The target is a nitroreductase family deazaflavin-dependent oxidoreductase from Chloroflexota.

Target sequence: MWFNPIITELLRSPFHAFISKNMMLITFTGRKSGKSFTTPTNYVRDGEDLFVISYRHRTWWKNLRDGAPVTMRLAGKDCAGIGQVFEDDRSVTDNLLAYLEKVPQVAKYMQVRLDPAGLPELEDVARAARDKVVVRIQVDRKEA

Starting nanobody, numbered sequentially along the chain: EVQLVESGGGLVQAGGSLRLSCVASGINANLDFMAWYRQPPGNERDWVATIVGSLTAYADSVKGRFTVSRDNAKNTLYLQMNSLEPEDTATYYCWDYLSSIWGQGTLVTVSS

The two are predicted to dock like this:
Amino acid sequence: MWFNPIITELLRSPFHAFISKNMMLITFTGRKSGKSFTTPTNYVRDGEDLFVISYRHRTWWKNLRDGAPVTMRLAGKDCAGIGQVFEDDRSVTDNLLAYLEKVPQVAKYMQVRLDPAGLPELEDVARAARDKVVVRIQVDRKEA
Amino acid sequence: EVQLVESGGGLVQAGGSLRLSCVASGINANLDFMAWYRQPPGNERDWVATIVGSLTAYADSVKGRFTVSRDNAKNTLYLQMNSLEPEDTATYYCWDYLSSIWGQGTLVTVSS
């Protein structure tokens, strides 16, 4: 998942519309190495912000702690942003709940049941949060 | 090659204000992706604020009291620090993410 050259080329091409609704390229600086890293990732938009969910055992999101600058290829455009990482169980649960309320069809892949109103069951969200972190990205506005 | 020089530190009473400056120099110096960090005596560097384009973000401990800004005509990044507290005592550094360059730091001491 952390790298797929076919997906990367599609996101950079004029054909990005086939996949770019749900995927972007994110570029950040490795905190220890100082080197630039680019990876495709899924996202969900929340107003001007983006949600990105990662498994806690992955290492890439650690580079986005403490308001880390990022650049992105988002919906066919290059833009800049600031990342924020939520790591503690409470914060992850709250953010994962907000995420799944926007994309309830993803809940089953995290073994989160939906109630009759289509809302995620909180106990299931709390369990799913234990092996995840949430990255929120503020996106700099480009053009009016 | 980019160089960063911080200035504006000094001794200030609790409740006071200071404005720190970080002047960037060198070919292609760019203030688009900048941050302020601080290192309290005997501690590790802590993040303070980040500025990317028009976006800003702040550590919880300084939010509402500190403001980061830039003046591109002067290649200068600023940190306006208001309502200073003794726990704000630290050496303050600016950081350029694009070049991975730190400045040399400016000491801020906040007395009771």

All structures and effects described here come from computer predictions of the interface, and none has been measured.

What does the mutation S100P, in the binder's CDR3, do to the starting design?

Prediction: The modelled interface is essentially unchanged. Serine only grazes target G34, and proline does the same. Neither the hydroxyl nor a more flexible backbone appears essential here. The starting sequence remains the working design.

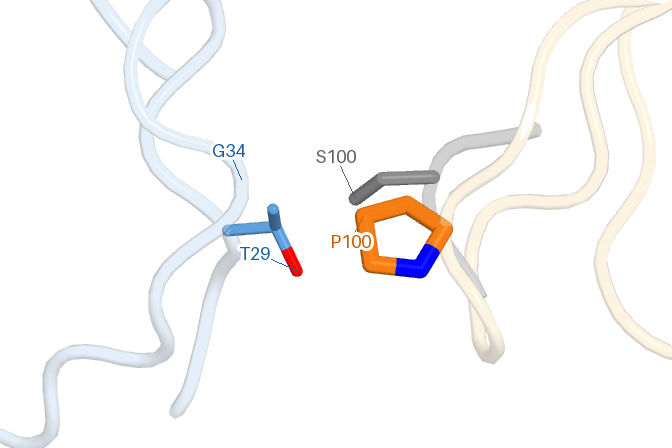
S100P beside target T29 and G34, with the old side chain in gray, the new one in orange and target residues in blue. In every panel, a dashed line is a polar contact in that particular model; only those that persist from model to model count as bonds in the text.

How does S100K fare at the same position?

Prediction: The modelled interface improves. Lysine keeps the faint contact with target G34 and also brushes T29. Its longer reach may help, but such light contacts do not really explain the gain. S100K joins the working design.

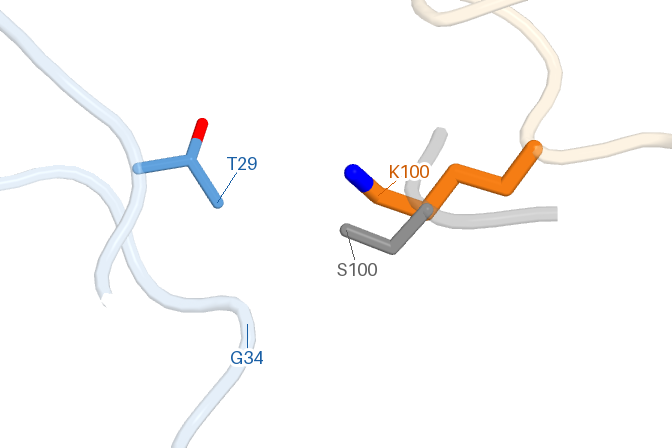
S100K with target T29 and G34.

What happens with F33L in the binder's CDR1?

Prediction: The mutation is predicted to be harmless. Phenylalanine lies against target P69 and A80, whereas the smaller leucine keeps only P69. Elsewhere, binder A57 picks up a contact with target Q84. A nonpolar side chain without a ring seems sufficient, but offers no advantage, so F33 stays.

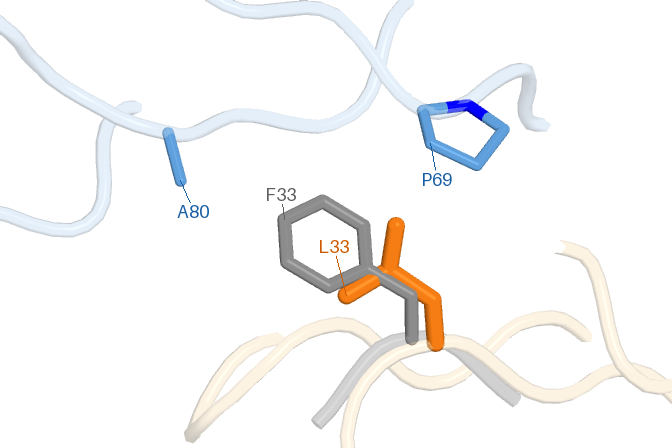
F33L with target P69 and A80.

What is the effect of Y97T in CDR3?

Prediction: There is a large predicted loss, and the variant cannot be placed reliably on the target. Binder Y97 rests against target P69, and aromatic rings often stack well on proline. Threonine retains a hydroxyl but is probably too short to replace that surface. Y97 is kept.

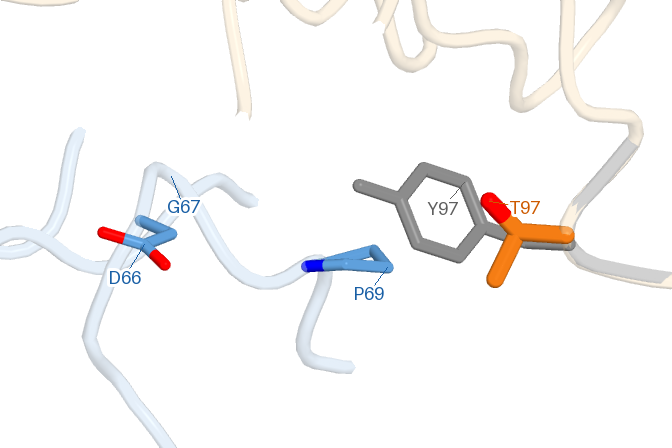
Y97T overlaid on the earlier design's pose, with target D66, G67 and P69.

How does the interface respond to V52E in CDR2?

Prediction: It deteriorates sharply in the model, with no dependable binding arrangement. Binder V52 sits against the nonpolar side chains of target P69 and I82. Glutamate would bring a charge into this patch, probably giving up water without finding a partner. The working design retains valine.

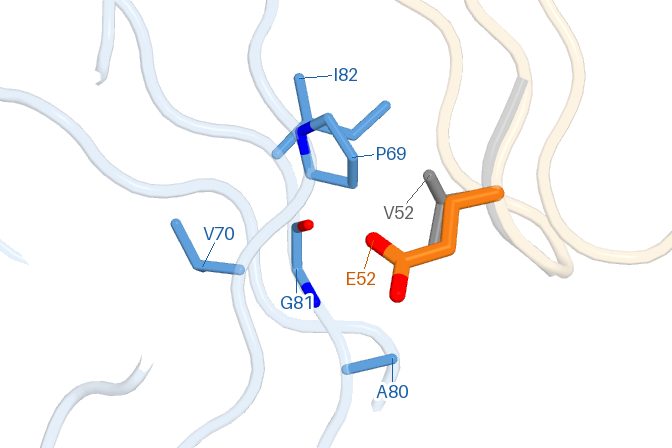
V52E overlaid on the earlier design's pose, with target P69, A80 and I82 among the residues drawn.

What follows from K100G in CDR3?

Prediction: This mutation is computed to be unfavorable. The faint lysine contacts with target T29 and G34 disappear, and glycine makes no consistent contact of its own. Other contacts shift too: binder F33 leaves target P69, and binder T56 loses its backbone hydrogen bond to target Q138. Meanwhile binder T50 gains target P69, and binder V52 gains target A80 and G81. A more flexible CDR3 may change how the whole nanobody sits, though the cause is uncertain. K100 stays.

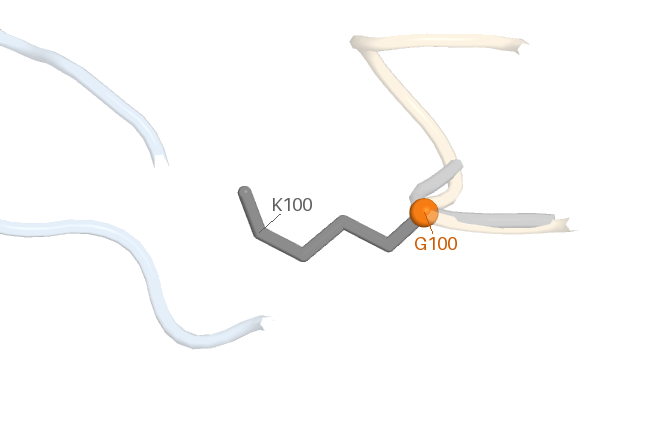
K100G with the old binder laid onto the new pose and no target residue close enough to be drawn.

What does T50I do in CDR2?

Prediction: It is predicted to be very harmful, leaving the binder's position unresolved. Binder T50 hydrogen-bonds to the backbone of target G67 while nestling against G67 and I82. Isoleucine is also branched near the backbone, but is larger and has no hydroxyl. The missing hydrogen bond, crowding or both could be responsible. Threonine is retained.

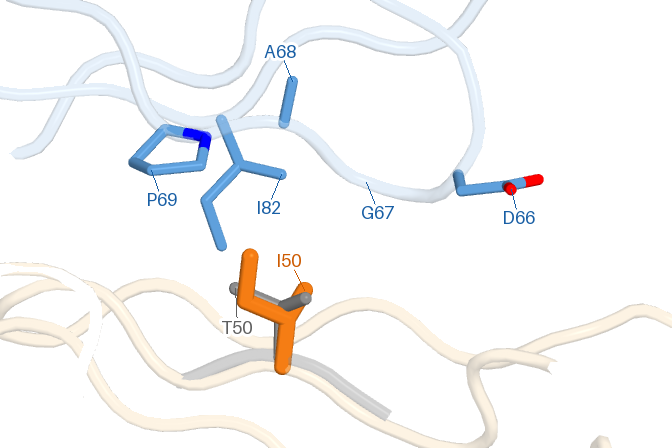
T50I overlaid on the earlier design's pose, with target G67, P69 and I82 among the residues drawn.

How does the CDR2 mutation T56S compare with the working design?

Prediction: The result is a predicted loss. The backbone of binder T56 hydrogen-bonds to target Q138, whereas S56 merely skims I82 and Q138. Binder T50 also loses its packing against target I82. Serine has the same backbone atoms, so the effect is probably indirect, with the smaller side chain perhaps holding the loop less firmly. T56 remains.

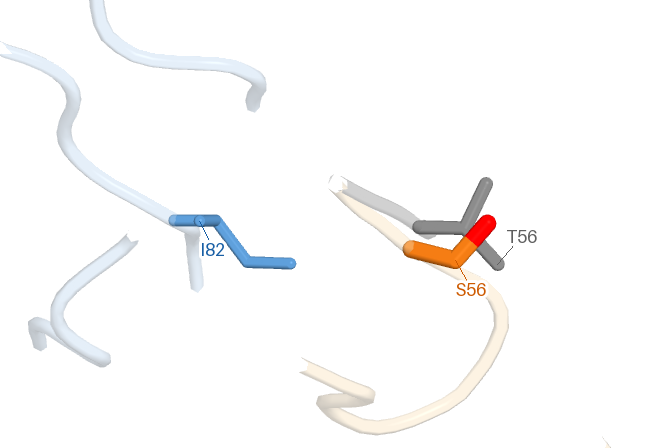
T56S beside target I82.

What is the outcome of Y97R in CDR3?

Prediction: The modelled interface deteriorates severely, and no convincing placement emerges. Arginine is long enough to reach as far as tyrosine, but puts a flexible, charged side chain where a ring lay against target P69. Taken with Y97T, this suggests that a broad aromatic surface matters more than a hydroxyl or length alone. Y97 stays.

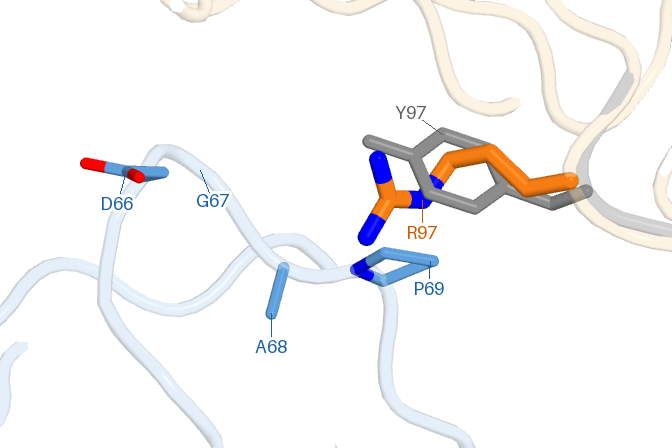
Y97R overlaid on the earlier design's pose, with target D66, G67, A68 and P69.

How does L55R in CDR2 affect the complex?

Prediction: It is computed to be strongly unfavorable, and the way the variant docks is uncertain. Binder L55 fits against target G81, I82, Q138, V139 and D140. Although D140 is acidic, leucine's contacts suggest a snug site suited to a compact nonpolar group, which a long, charged arginine would fill poorly. Leucine is kept.

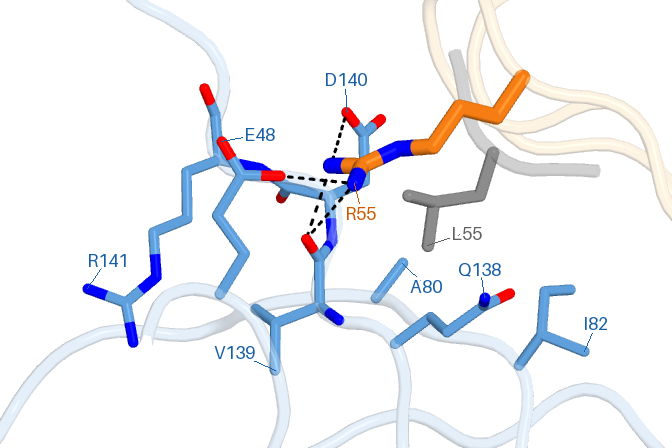
L55R with target I82, Q138, V139 and D140 among the residues drawn.

What comes of S54D in CDR2?

Prediction: A large loss is predicted, with no trustworthy model of the bound variant. Binder S54 hydrogen-bonds to target D140. Aspartate would replace a hydrogen-bond donor with a negative charge facing another negative charge, so repulsion is the likely cause. The mutation is dropped.

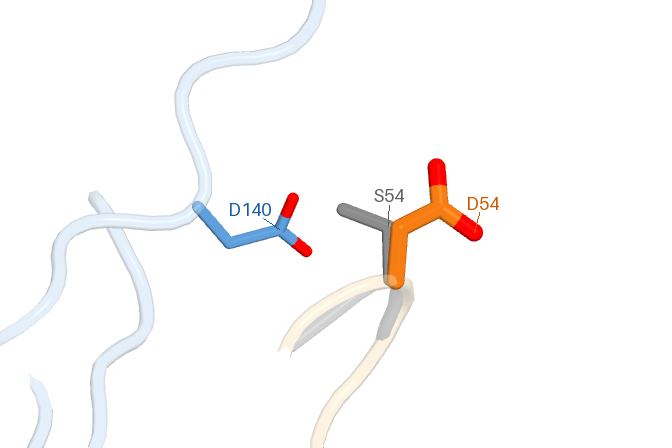
S54D overlaid on the earlier design's pose, with target D140.

What does V52P do in CDR2?

Prediction: It is predicted to be highly harmful, and the binder finds no well-defined position. Proline is nonpolar, like the valine that lies against target P69 and I82, but it restricts the backbone and removes an amide hydrogen. Together with V52E, this suggests that the position needs valine's shape and backbone geometry as well as its nonpolar character. V52 stays.

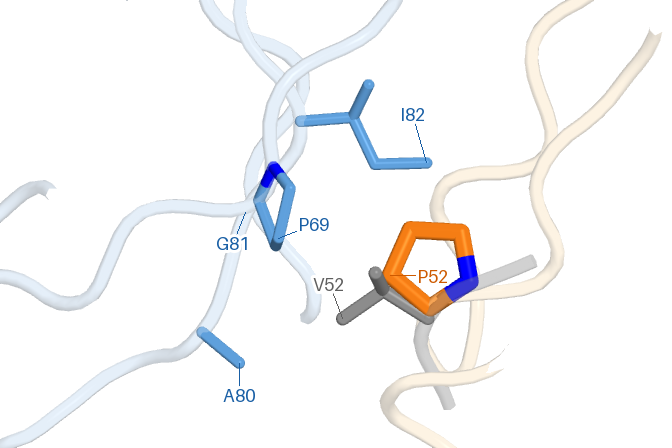
V52P overlaid on the earlier design's pose, with target P69, A80, G81 and I82.

How does the variant carrying L55G in CDR2 fare?

Prediction: The modelled interface deteriorates greatly, and its geometry becomes unreliable. Glycine removes the side chain that fits among target G81, I82 and Q138 through D140, and may loosen the loop too. Since arginine also gives a large predicted loss, the site seems to need filling with a well-fitting nonpolar group. L55 is retained.

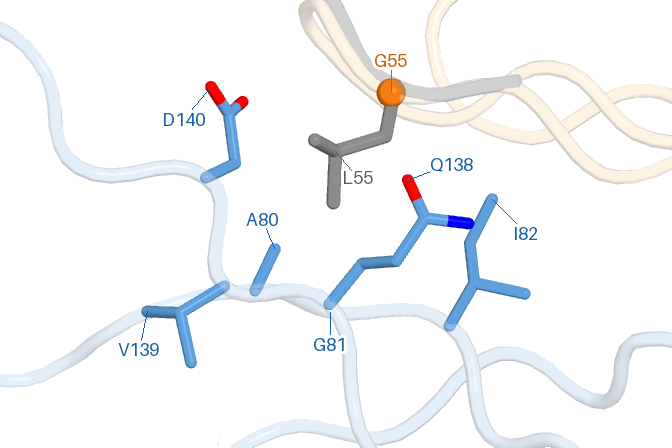
L55G overlaid on the earlier design's pose, with target G81, I82, Q138 and D140 among the residues drawn.

What is the effect of S54R in CDR2?

Prediction: There is a predicted gain. Serine offers a hydrogen bond to target D140, while arginine forms a salt bridge with it and bonds to it through the binder's backbone as well. R54 also hydrogen-bonds to the backbone of target R141 and leans on K142. The contrast with S54D suggests that complementing the charge of D140 matters, and added reach may contribute. S54R enters the working design alongside S100K.

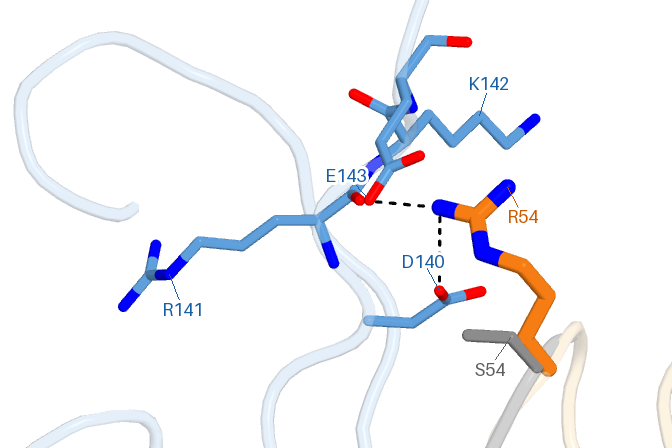
S54R with target D140, R141, K142 and E143.

What happens with T50Y in CDR2?

Prediction: The mutation is computed to be very unfavorable, with no credible docking arrangement. Tyrosine has a hydroxyl, but carries it much farther out than the threonine that bonds to the backbone of target G67 and touches I82. Both T50I and T50Y add bulk and remove the short-range hydroxyl, so they cannot separate those explanations. T50 stays.

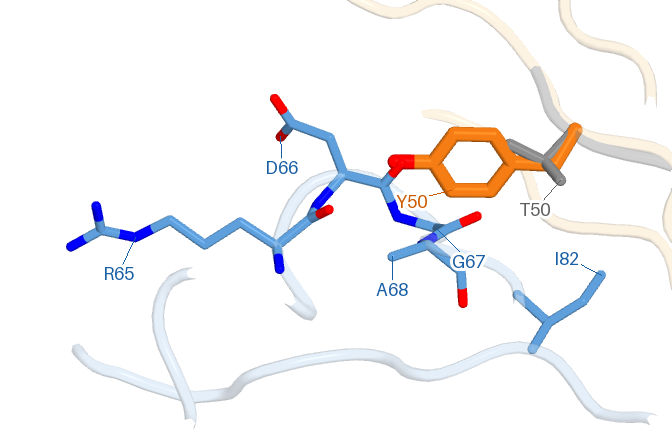
T50Y overlaid on the earlier design's pose, with target D66, G67 and I82 among the residues drawn.

How does T56H in CDR2 turn out?

Prediction: It is predicted to be harmless, with about the same outcome as the working design. Histidine preserves the backbone hydrogen bond to target Q138. Across threonine, serine and histidine, the outcome follows that bond, which suggests that backbone placement counts for more than a side-chain hydroxyl. With nothing gained, T56 is kept.

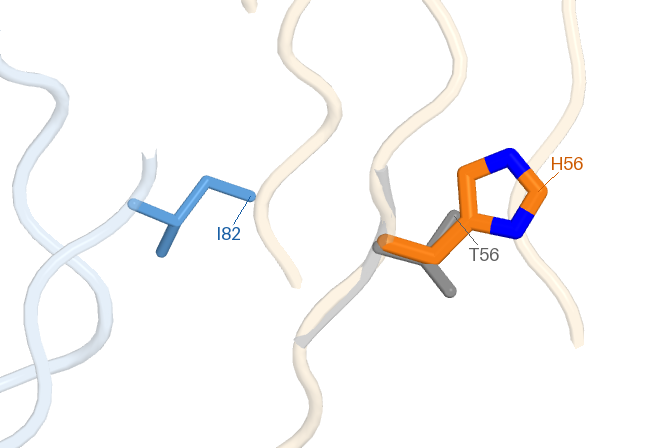
T56H beside target I82.

What does G53R in CDR2 do to the working design?

Prediction: The modelled interface improves. Glycine only just reaches target D140, whereas arginine lies against both A80 and D140. Its binder neighbor R54 gives up its backbone hydrogen bond to target D140 and its contact with K142. The new packing apparently outweighs those losses. Extra positive charge near D140 may also help, although R53 shows no salt bridge. G53R is carried forward.

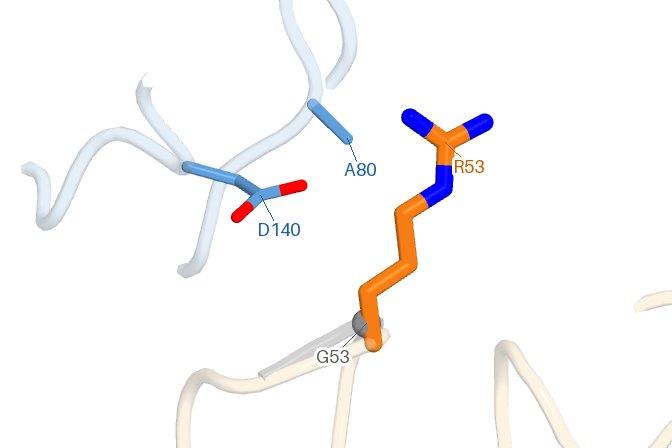
G53R with target A80 and D140.

The best design overall combines G53R, S54R and S100K. It represents a large predicted gain over the start, and its interface is modelled with moderate confidence.

Final sequence: EVQLVESGGGLVQAGGSLRLSCVASGINANLDFMAWYRQPPGNERDWVATIVRRLTAYADSVKGRFTVSRDNAKNTLYLQMNSLEPEDTATYYCWDYLSKIWGQGTLVTVSS

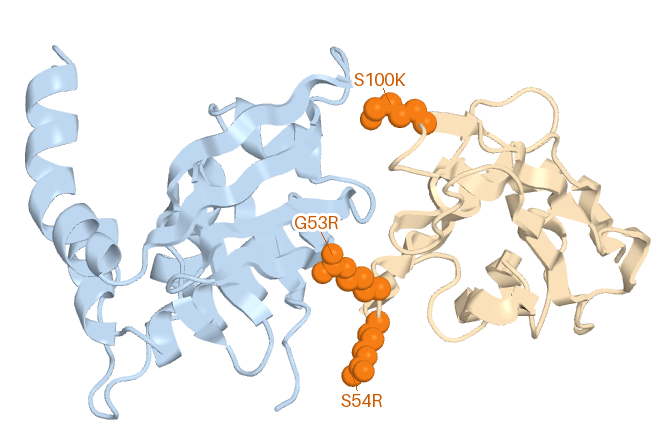
The whole final complex, with the target in pale blue, the binder in pale orange and the side chains that differ from the start as orange spheres.

What does this target want from a binder? The predictions favor a closely fitted CDR2 over the surface around target G67, P69, I82 and Q138 through D140. They favor a small hydrogen-bonding residue at binder position 50, valine at 52 and leucine at 55, with the CDR3 ring of Y97 against target P69. Binder W47 also contacts target D66 and G67, and binder A57 contacts target I82, but neither is tested by mutation.

Other binder positions allow more choice. Phenylalanine and leucine serve about equally at 33, as do threonine and histidine at 56, where the backbone bond to target Q138 seems to be what matters. Arginine is favored at 53 and 54, beside target D140, although R54 is not among the main contacts in the final model. Lysine is the preferred residue of those tried at 100, for reasons its contacts leave unclear.

The predictions argue against added bulk at binder position 50, glutamate or proline at 52, a negative charge at 54, arginine or glycine at 55, serine at 56, loss of the ring at 97 and glycine at 100. Positive charge is predicted to help beside D140, but to harm when it replaces the packing of L55 or Y97.